User: The target is a DUF2218 domain-containing protein from Pseudomonas: MTISRATVQTDQPGRYILRLSKHWGHKFAVTFDNERSHIDLGDSICELVADSNALHVVLHAPDELTDELQVVIAEHLQRFAPRETQLSFVWTQDNEQGNLKA
The starting nanobody, numbered sequentially along its chain, is: EVQLVESGGGLVQPGGSLRLSCAASGFMFVLYQMSWVRQAPGKGLEWIGRISDDGITAYNPSLKSLVTISRDNSKNTLYLQMNSLRAEDTATYYCATTIFIGDYDYSFGYWGQGTTVTVSS

Reply: All structures and effects on binding here come from a model's predictions, with no assay behind them.

User: What happens with the nanobody mutations Asp53 to Glu and Tyr104 to His?

Reply: They are predicted to diminish binding greatly. In the starting design, our baseline, Asp53 in CDR2 hydrogen-bonds to target His23 and His76 and forms salt bridges with Lys27 and Arg79. Tyr104 in CDR3 hydrogen-bonds to target Arg83. Longer Glu may misfit its polar site, but the candidate has no reliable placement, and either mutation could be responsible.

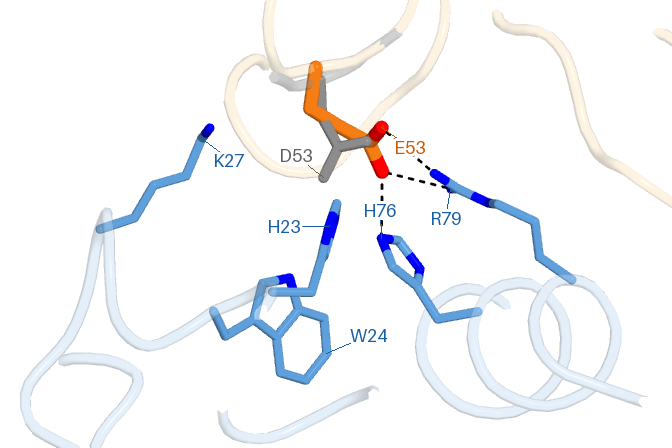
Asp53 (gray) to Glu (orange), with target His23, Lys27, His76 and Arg79 (blue). Only one of the repeated predictions is pictured each time, with dashes for its possible hydrogen bonds; a bond that most other predictions lack is treated as absent in the text.

User: What about Met28 to Tyr, Leu31 to Tyr, Asp54 to Tyr and Phe100 to Asn?

Reply: Predicted binding diminishes sharply. In the baseline, Met28's backbone bonds to target Glu68, Leu31 nestles against target Trp24, Phe28 and Val72, Asp54 bonds to target His23, and Phe100 lies along target Glu75, Gln78 and Arg79. The new arrangement is uncertain, so the four effects cannot be separated.

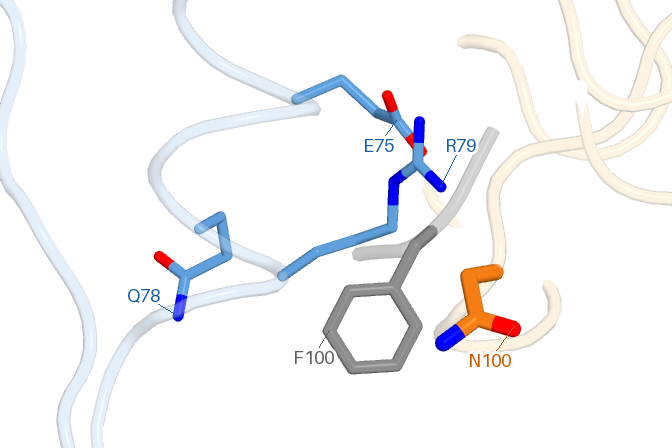
Phe100 to Asn, overlaid on the baseline pose, with target Glu75, Gln78 and Arg79.

User: And Ile101 to Arg?

Reply: This is predicted to boost binding, and it becomes the baseline. Either residue at this CDR3 position hydrogen-bonds to target Gln86 through its backbone, so the contacts do not explain the gain.

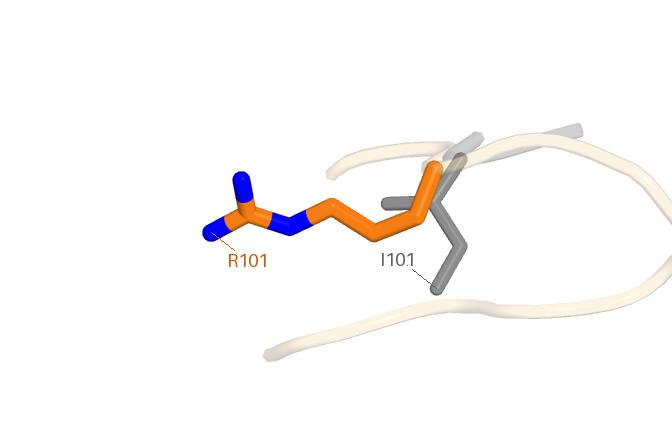
Ile101 to Arg, with no target residue near enough to draw.

User: How do Gln33 to Trp and Tyr104 to Asp fare?

Reply: The pair is expected to diminish binding severely. Gln33 in CDR1 hydrogen-bonds to target Glu75 and rests against Arg79, while Tyr104 engages target Arg83. Trp may be too bulky for Gln's place, and Asp removes a ring, but no dependable complex emerges to distinguish these possibilities.

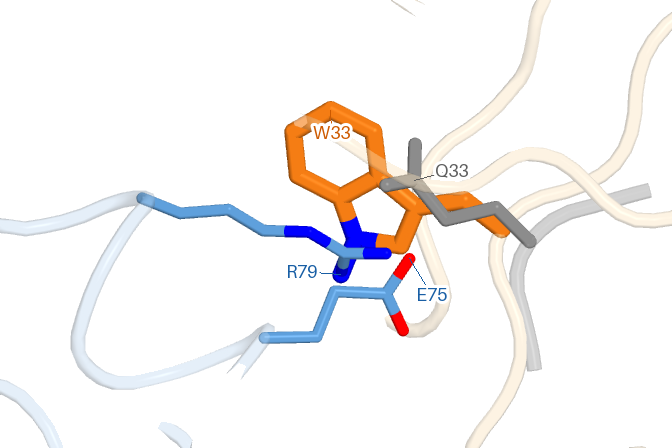
Gln33 to Trp, with target Glu75 and Arg79.

User: What does Leu31 to His do?

Reply: It is predicted to diminish binding greatly. Leu31 in CDR1 fits the hydrophobic patch of target Trp24, Phe28 and Val72. A flat, polar ring probably suits that patch poorly, and the nanobody is no longer placed with confidence.

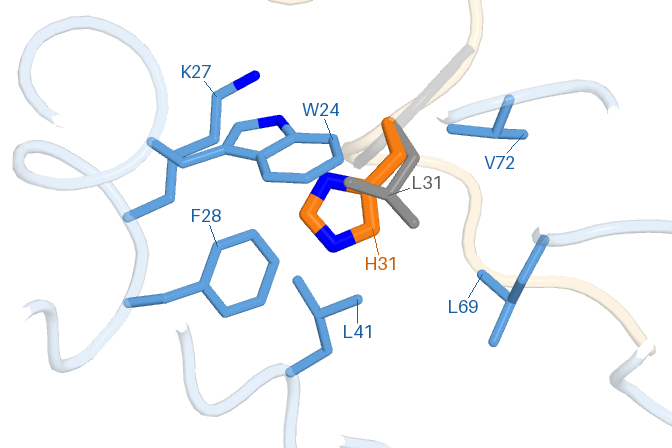
Leu31 to His, overlaid on the baseline pose, with target Trp24, Phe28 and Val72.

User: And Asp53 to Ser?

Reply: Modelled binding diminishes steeply, leaving no trustworthy pose. Ser is short and neutral, so it cannot reproduce Asp's salt bridges to target Lys27 and Arg79 and may not span His23 and His76. This single mutation suggests that the carboxylate is an anchor.

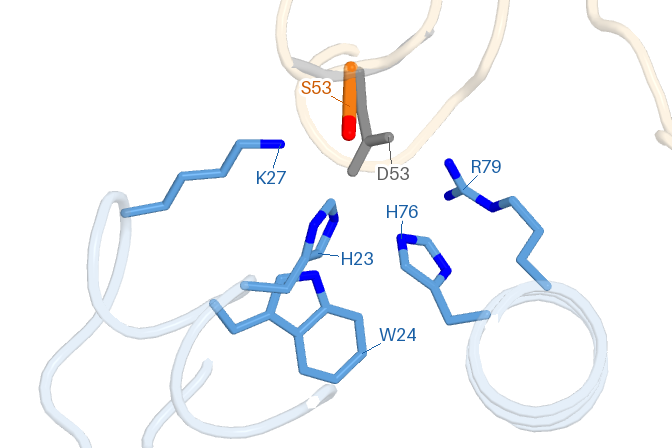
Asp53 to Ser, overlaid on the baseline pose, with target His23, Lys27, His76 and Arg79.

User: What about Gln33 to Tyr with Arg101 to Leu?

Reply: Together they are predicted to diminish binding greatly, and the docking becomes uncertain. Leu could in principle keep position 101's backbone bond to target Gln86. Losing Gln33's bond to target Glu75 seems the likelier cause, though this candidate does not isolate it.

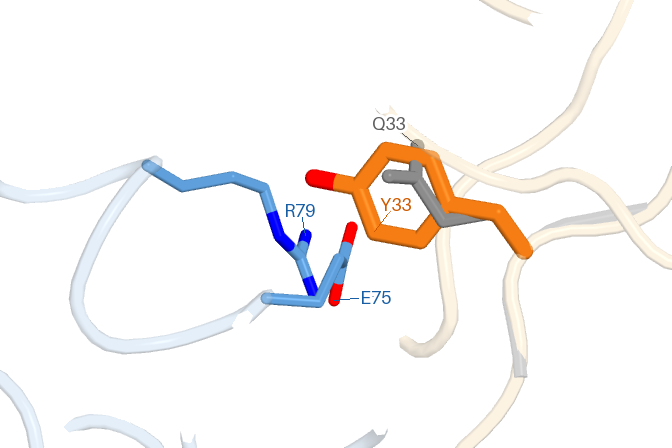
Gln33 to Tyr, overlaid on the baseline pose, with target Glu75 and Arg79.

User: How about Ser52 to Gln and Asp53 to Gln?

Reply: Expected binding is much diminished, with no settled placement. Ser52 only grazes target Arg79, whereas Asp53 pairs with its charge. The mutations lengthen two adjacent CDR2 side chains and remove a negative charge, plausibly disrupting the polar network.

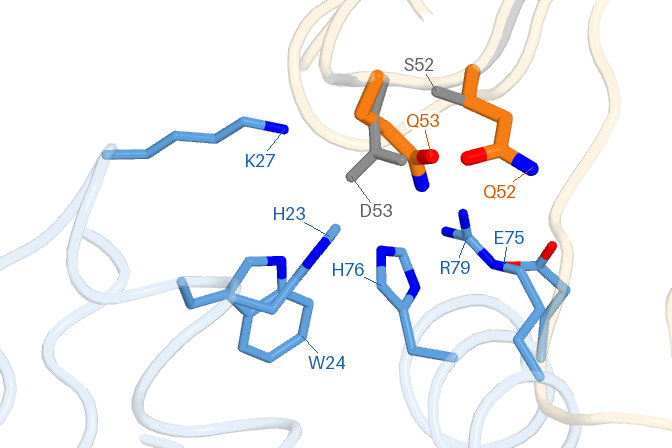
Ser52 to Gln and Asp53 to Gln, overlaid on the baseline pose, with target His23, Lys27, His76 and Arg79.

User: What does Leu31 to Tyr do alone?

Reply: It is predicted to diminish binding sharply. Leu's contacts with target Trp24, Phe28 and Val72 have no reliably modelled replacement. Although the patch is partly aromatic, Tyr's larger, rigid ring and hydroxyl apparently fit it poorly.

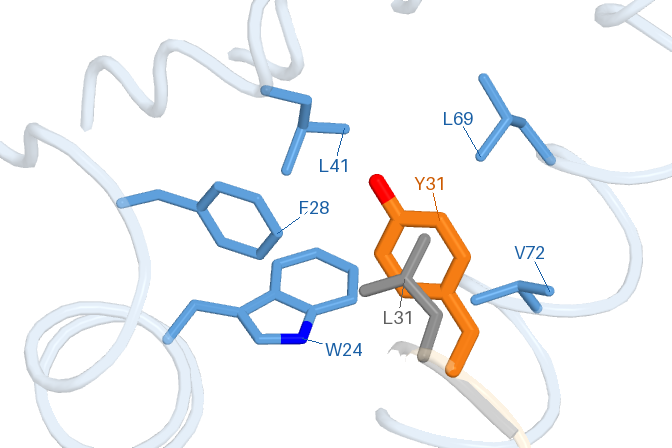
Leu31 to Tyr, with target Trp24, Phe28 and Val72.

User: And Val30 to Arg?

Reply: Predicted binding diminishes. This CDR1 position keeps its backbone bond to target Lys27, but its packing shifts from Lys27 to target Phe28. Losing that contact, or bringing a positive charge near the lysine, may account for the cost.

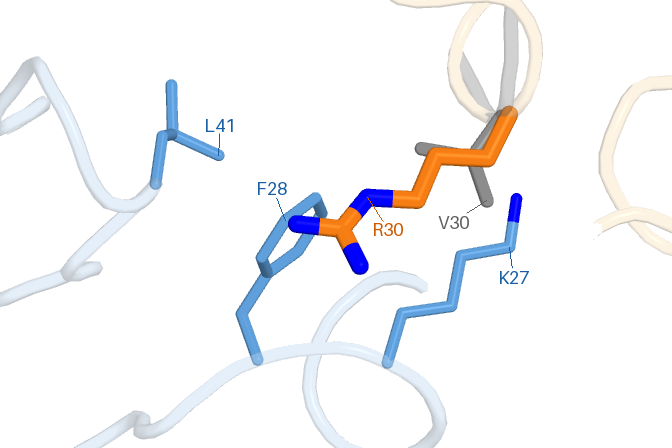
Val30 to Arg, with target Lys27, Phe28 and Leu41.

User: What about Val30 to Trp, Leu31 to Val, Arg101 to Leu and Tyr104 to Gln?

Reply: This candidate is predicted to diminish binding greatly. Trp may crowd target Lys27, Val may underfill Leu31's hydrophobic patch, and Gln removes the ring lying against target Arg83. With four mutations and no credible pose, these remain inferences.

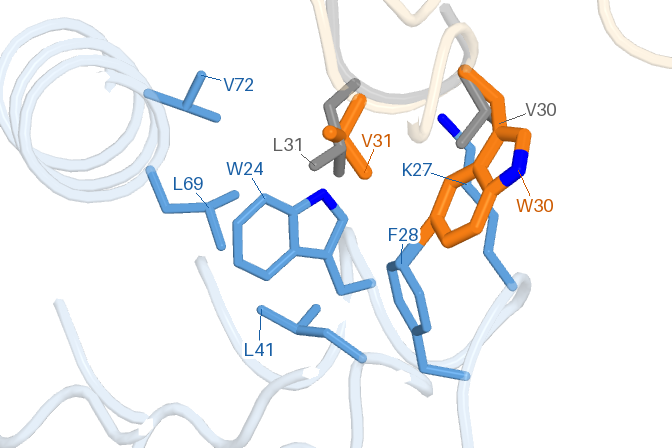
Leu31 to Val and Val30 to Trp, with target Trp24, Lys27, Phe28 and Val72.

User: How do Tyr32 to Trp and Phe100 to Tyr fare?

Reply: They are predicted to boost binding greatly, and both enter the baseline. Trp32 in CDR1 retains Tyr's hydrogen bond to target Glu68 and extends its packing from target Val72 to Glu68 and Val71 as well. Tyr100 in CDR3 preserves Phe's backbone bond to target Glu75 and its contacts with Glu75, Gln78 and Arg79. Asp54 loses its bond to target His23. The larger indole's coverage of the helix could explain the gain, but neither mutation is tested alone.

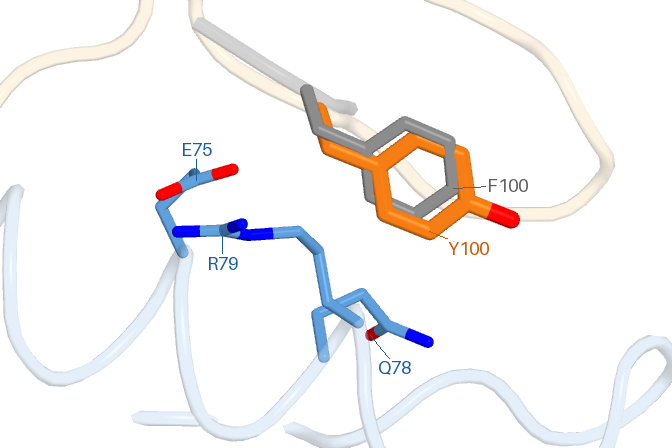
Phe100 to Tyr, with target Glu75, Gln78 and Arg79.

User: And Leu31 to Ile with Asp53 to Asn?

Reply: Computed binding diminishes severely, and the pose is unresolved. Ile moves the branch point of the side chain facing target Trp24, Phe28 and Val72. Asn keeps Asp's size but lacks the charge for target Lys27 and Arg79. Either could matter, however conservative it looks.

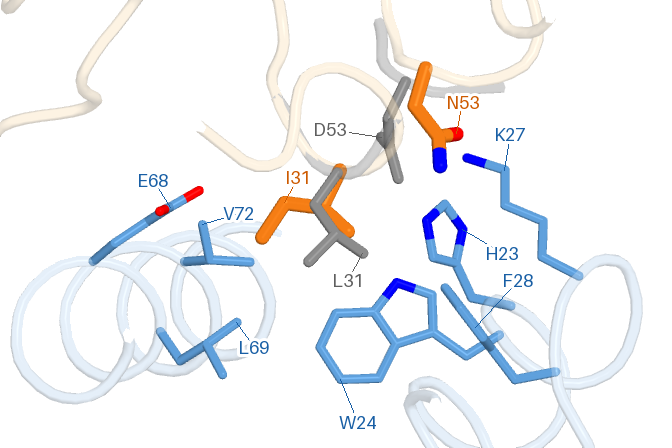
Leu31 to Ile and Asp53 to Asn, overlaid on the baseline pose, with target His23, Trp24, Lys27 and Val72.

User: What about Leu31 to Thr, Gln33 to Tyr, Asp53 to Trp and Gly102 to Asp?

Reply: These are predicted to diminish binding greatly, with no convincing complex. Gly102 only brushes target Gln78 and Gln86, but the other original residues supply hydrophobic packing, a bond to target Glu75 and two salt bridges. Several losses probably combine.

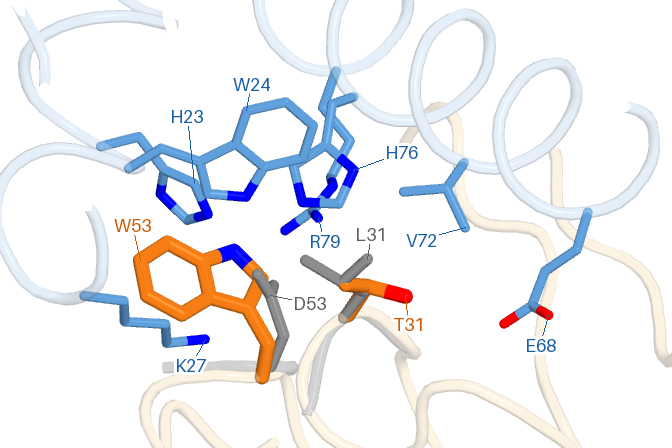
Asp53 to Trp and Leu31 to Thr, overlaid on the baseline pose, with target Trp24, Lys27, Val72 and Arg79.

User: And Trp32 to Arg, Gln33 to Tyr, Asp54 to Glu and Ile99 to Tyr?

Reply: Predicted binding is heavily diminished. In the baseline, Trp32, Gln33 and Ile99 line the target helix from Glu68 to Arg79, with Ile99 against target Val71 and Glu75, while Asp54 touches target His23. The replacements may spoil that fit, but their contacts cannot be assigned reliably.

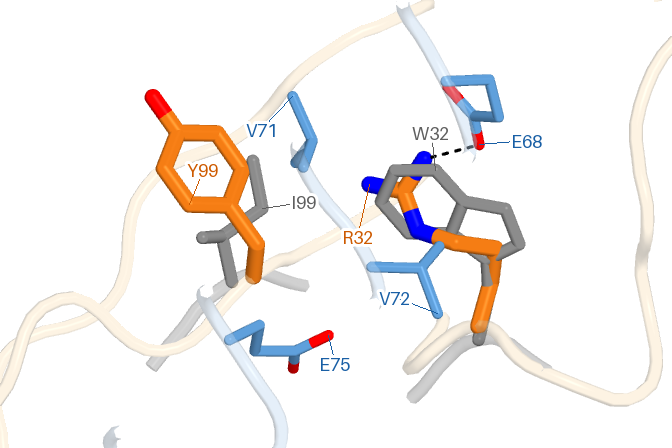
Trp32 to Arg and Ile99 to Tyr, with target Glu68, Val71, Val72 and Glu75.

User: What does Arg101 to Ile do?

Reply: The reversion is predicted to boost binding and becomes the baseline. The backbone bond to target Gln86 persists. The opposite swap is favored before Trp32 and Tyr100 are present, so context may matter, but the contacts explain neither result.

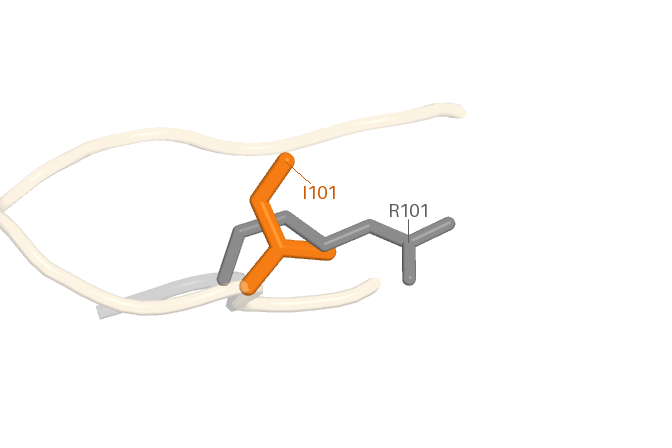
Arg101 to Ile, with no target residue near enough to draw.

User: How about Val30 to Met?

Reply: Predicted binding is essentially unchanged, so the baseline keeps Val. Met retains the backbone bond and packing with target Lys27 and also reaches target Phe28. Tyr100's backbone bond to target Glu75, missing from the current baseline, reappears. These extra contacts bring no clear benefit.

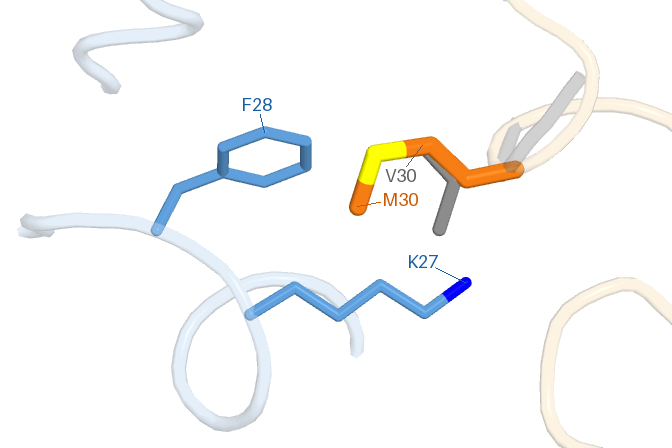
Val30 to Met, with target Lys27 and Phe28.

User: And Val30 to Met with Asp103 to Gly, Tyr104 to Gly and Ser107 to Ile?

Reply: The combination is predicted to boost binding, and all four join the baseline. Met30 again adds target Phe28, and Tyr100 regains its backbone bond. In CDR3, Gly103 skims target Arg83 and Gln86 where Asp has no lasting contact, Gly104 gives up most of Tyr's contact with Arg83, and position 107 engages nothing consistently either way. Since Met alone is neutral, the CDR3 mutations probably contribute, perhaps by letting the loop relax.

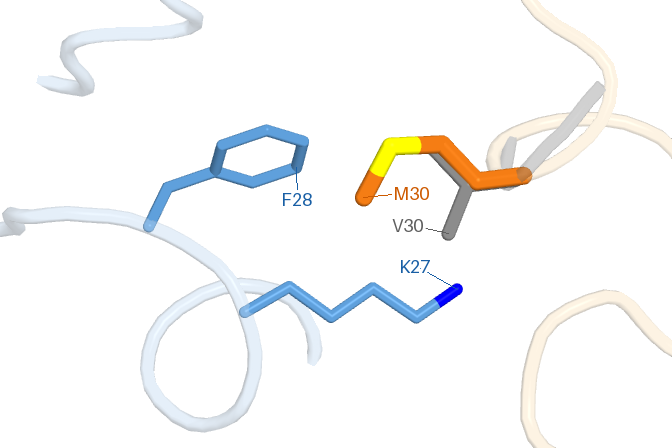
Val30 to Met, beside target Lys27 and Phe28.

User: What about Phe27 to Arg and Gln33 to Tyr?

Reply: They are predicted to diminish binding greatly. The nanobody's Phe27 only grazes target Glu68, whereas Arg forms a salt bridge with target Asp43. Tyr33 leans on target His76 and Arg79 but lacks Gln's bond to Glu75. Also lost are Met28's backbone bond to target Glu68, Asp53's bridge to target Arg79 and Asp54's contact with target His23. One new ion pair apparently cannot offset this wider disruption.

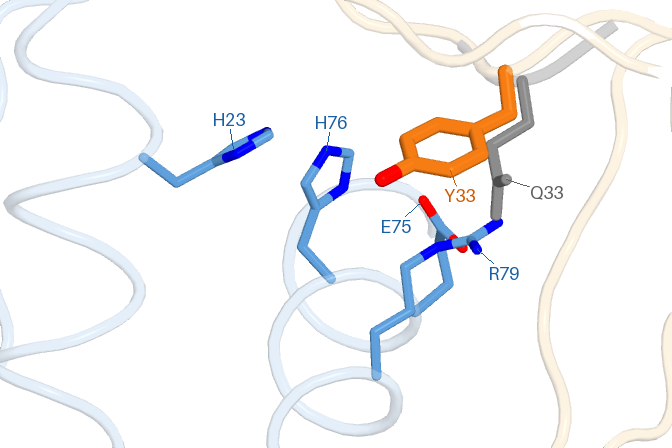
Gln33 to Tyr, with target His23, Glu75, His76 and Arg79.

User: Which candidate ranks highest overall?

Reply: The one that differs from the start by Val30 to Met, Tyr32 to Trp, Phe100 to Tyr, Asp103 to Gly, Tyr104 to Gly and Ser107 to Ile. Together these are predicted to boost binding greatly, with a confidently modelled interface. Its sequence is: EVQLVESGGGLVQPGGSLRLSCAASGFMFMLWQMSWVRQAPGKGLEWIGRISDDGITAYNPSLKSLVTISRDNSKNTLYLQMNSLRAEDTATYYCATTIYIGGGDYIFGYWGQGTTVTVSS

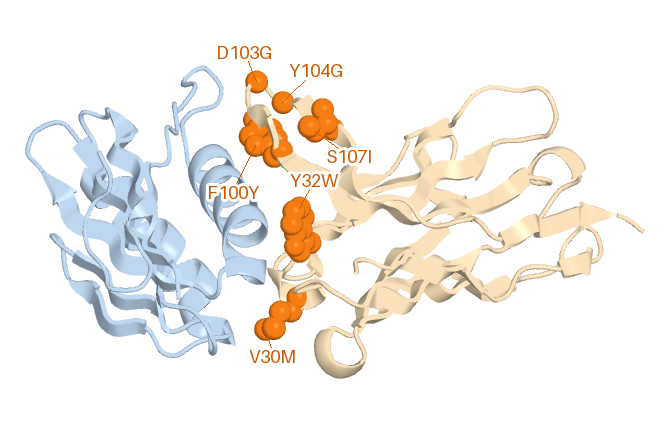
The final complex, with the target pale blue, the nanobody pale orange and side chains that differ from the start as orange spheres.

User: What does this target want from a binder?

Reply: The predictions favor three anchors: aliphatic Leu31 against target Trp24, Phe28 and Val72; short, negative Asp53 among target His23, Lys27, His76 and Arg79; and slim, polar Gln33 bonded to target Glu75. The case for Gln33 is less direct, since it is never mutated alone.

Along the target helix, they favor the aromatic pair Trp32 and Tyr100, with Ile99 packing alongside. Binder positions 28, 30 and 101 supply backbone hydrogen bonds, position 30 accepts Val or Met, and CDR3 accommodates glycines at 103 and 104.

They disfavor polar rings at 31, removing the charge at 53 and Arg at 30. Every candidate with an aromatic residue at 33, or with even a close substitute for Leu31 or Asp53, is predicted to bind far more weakly.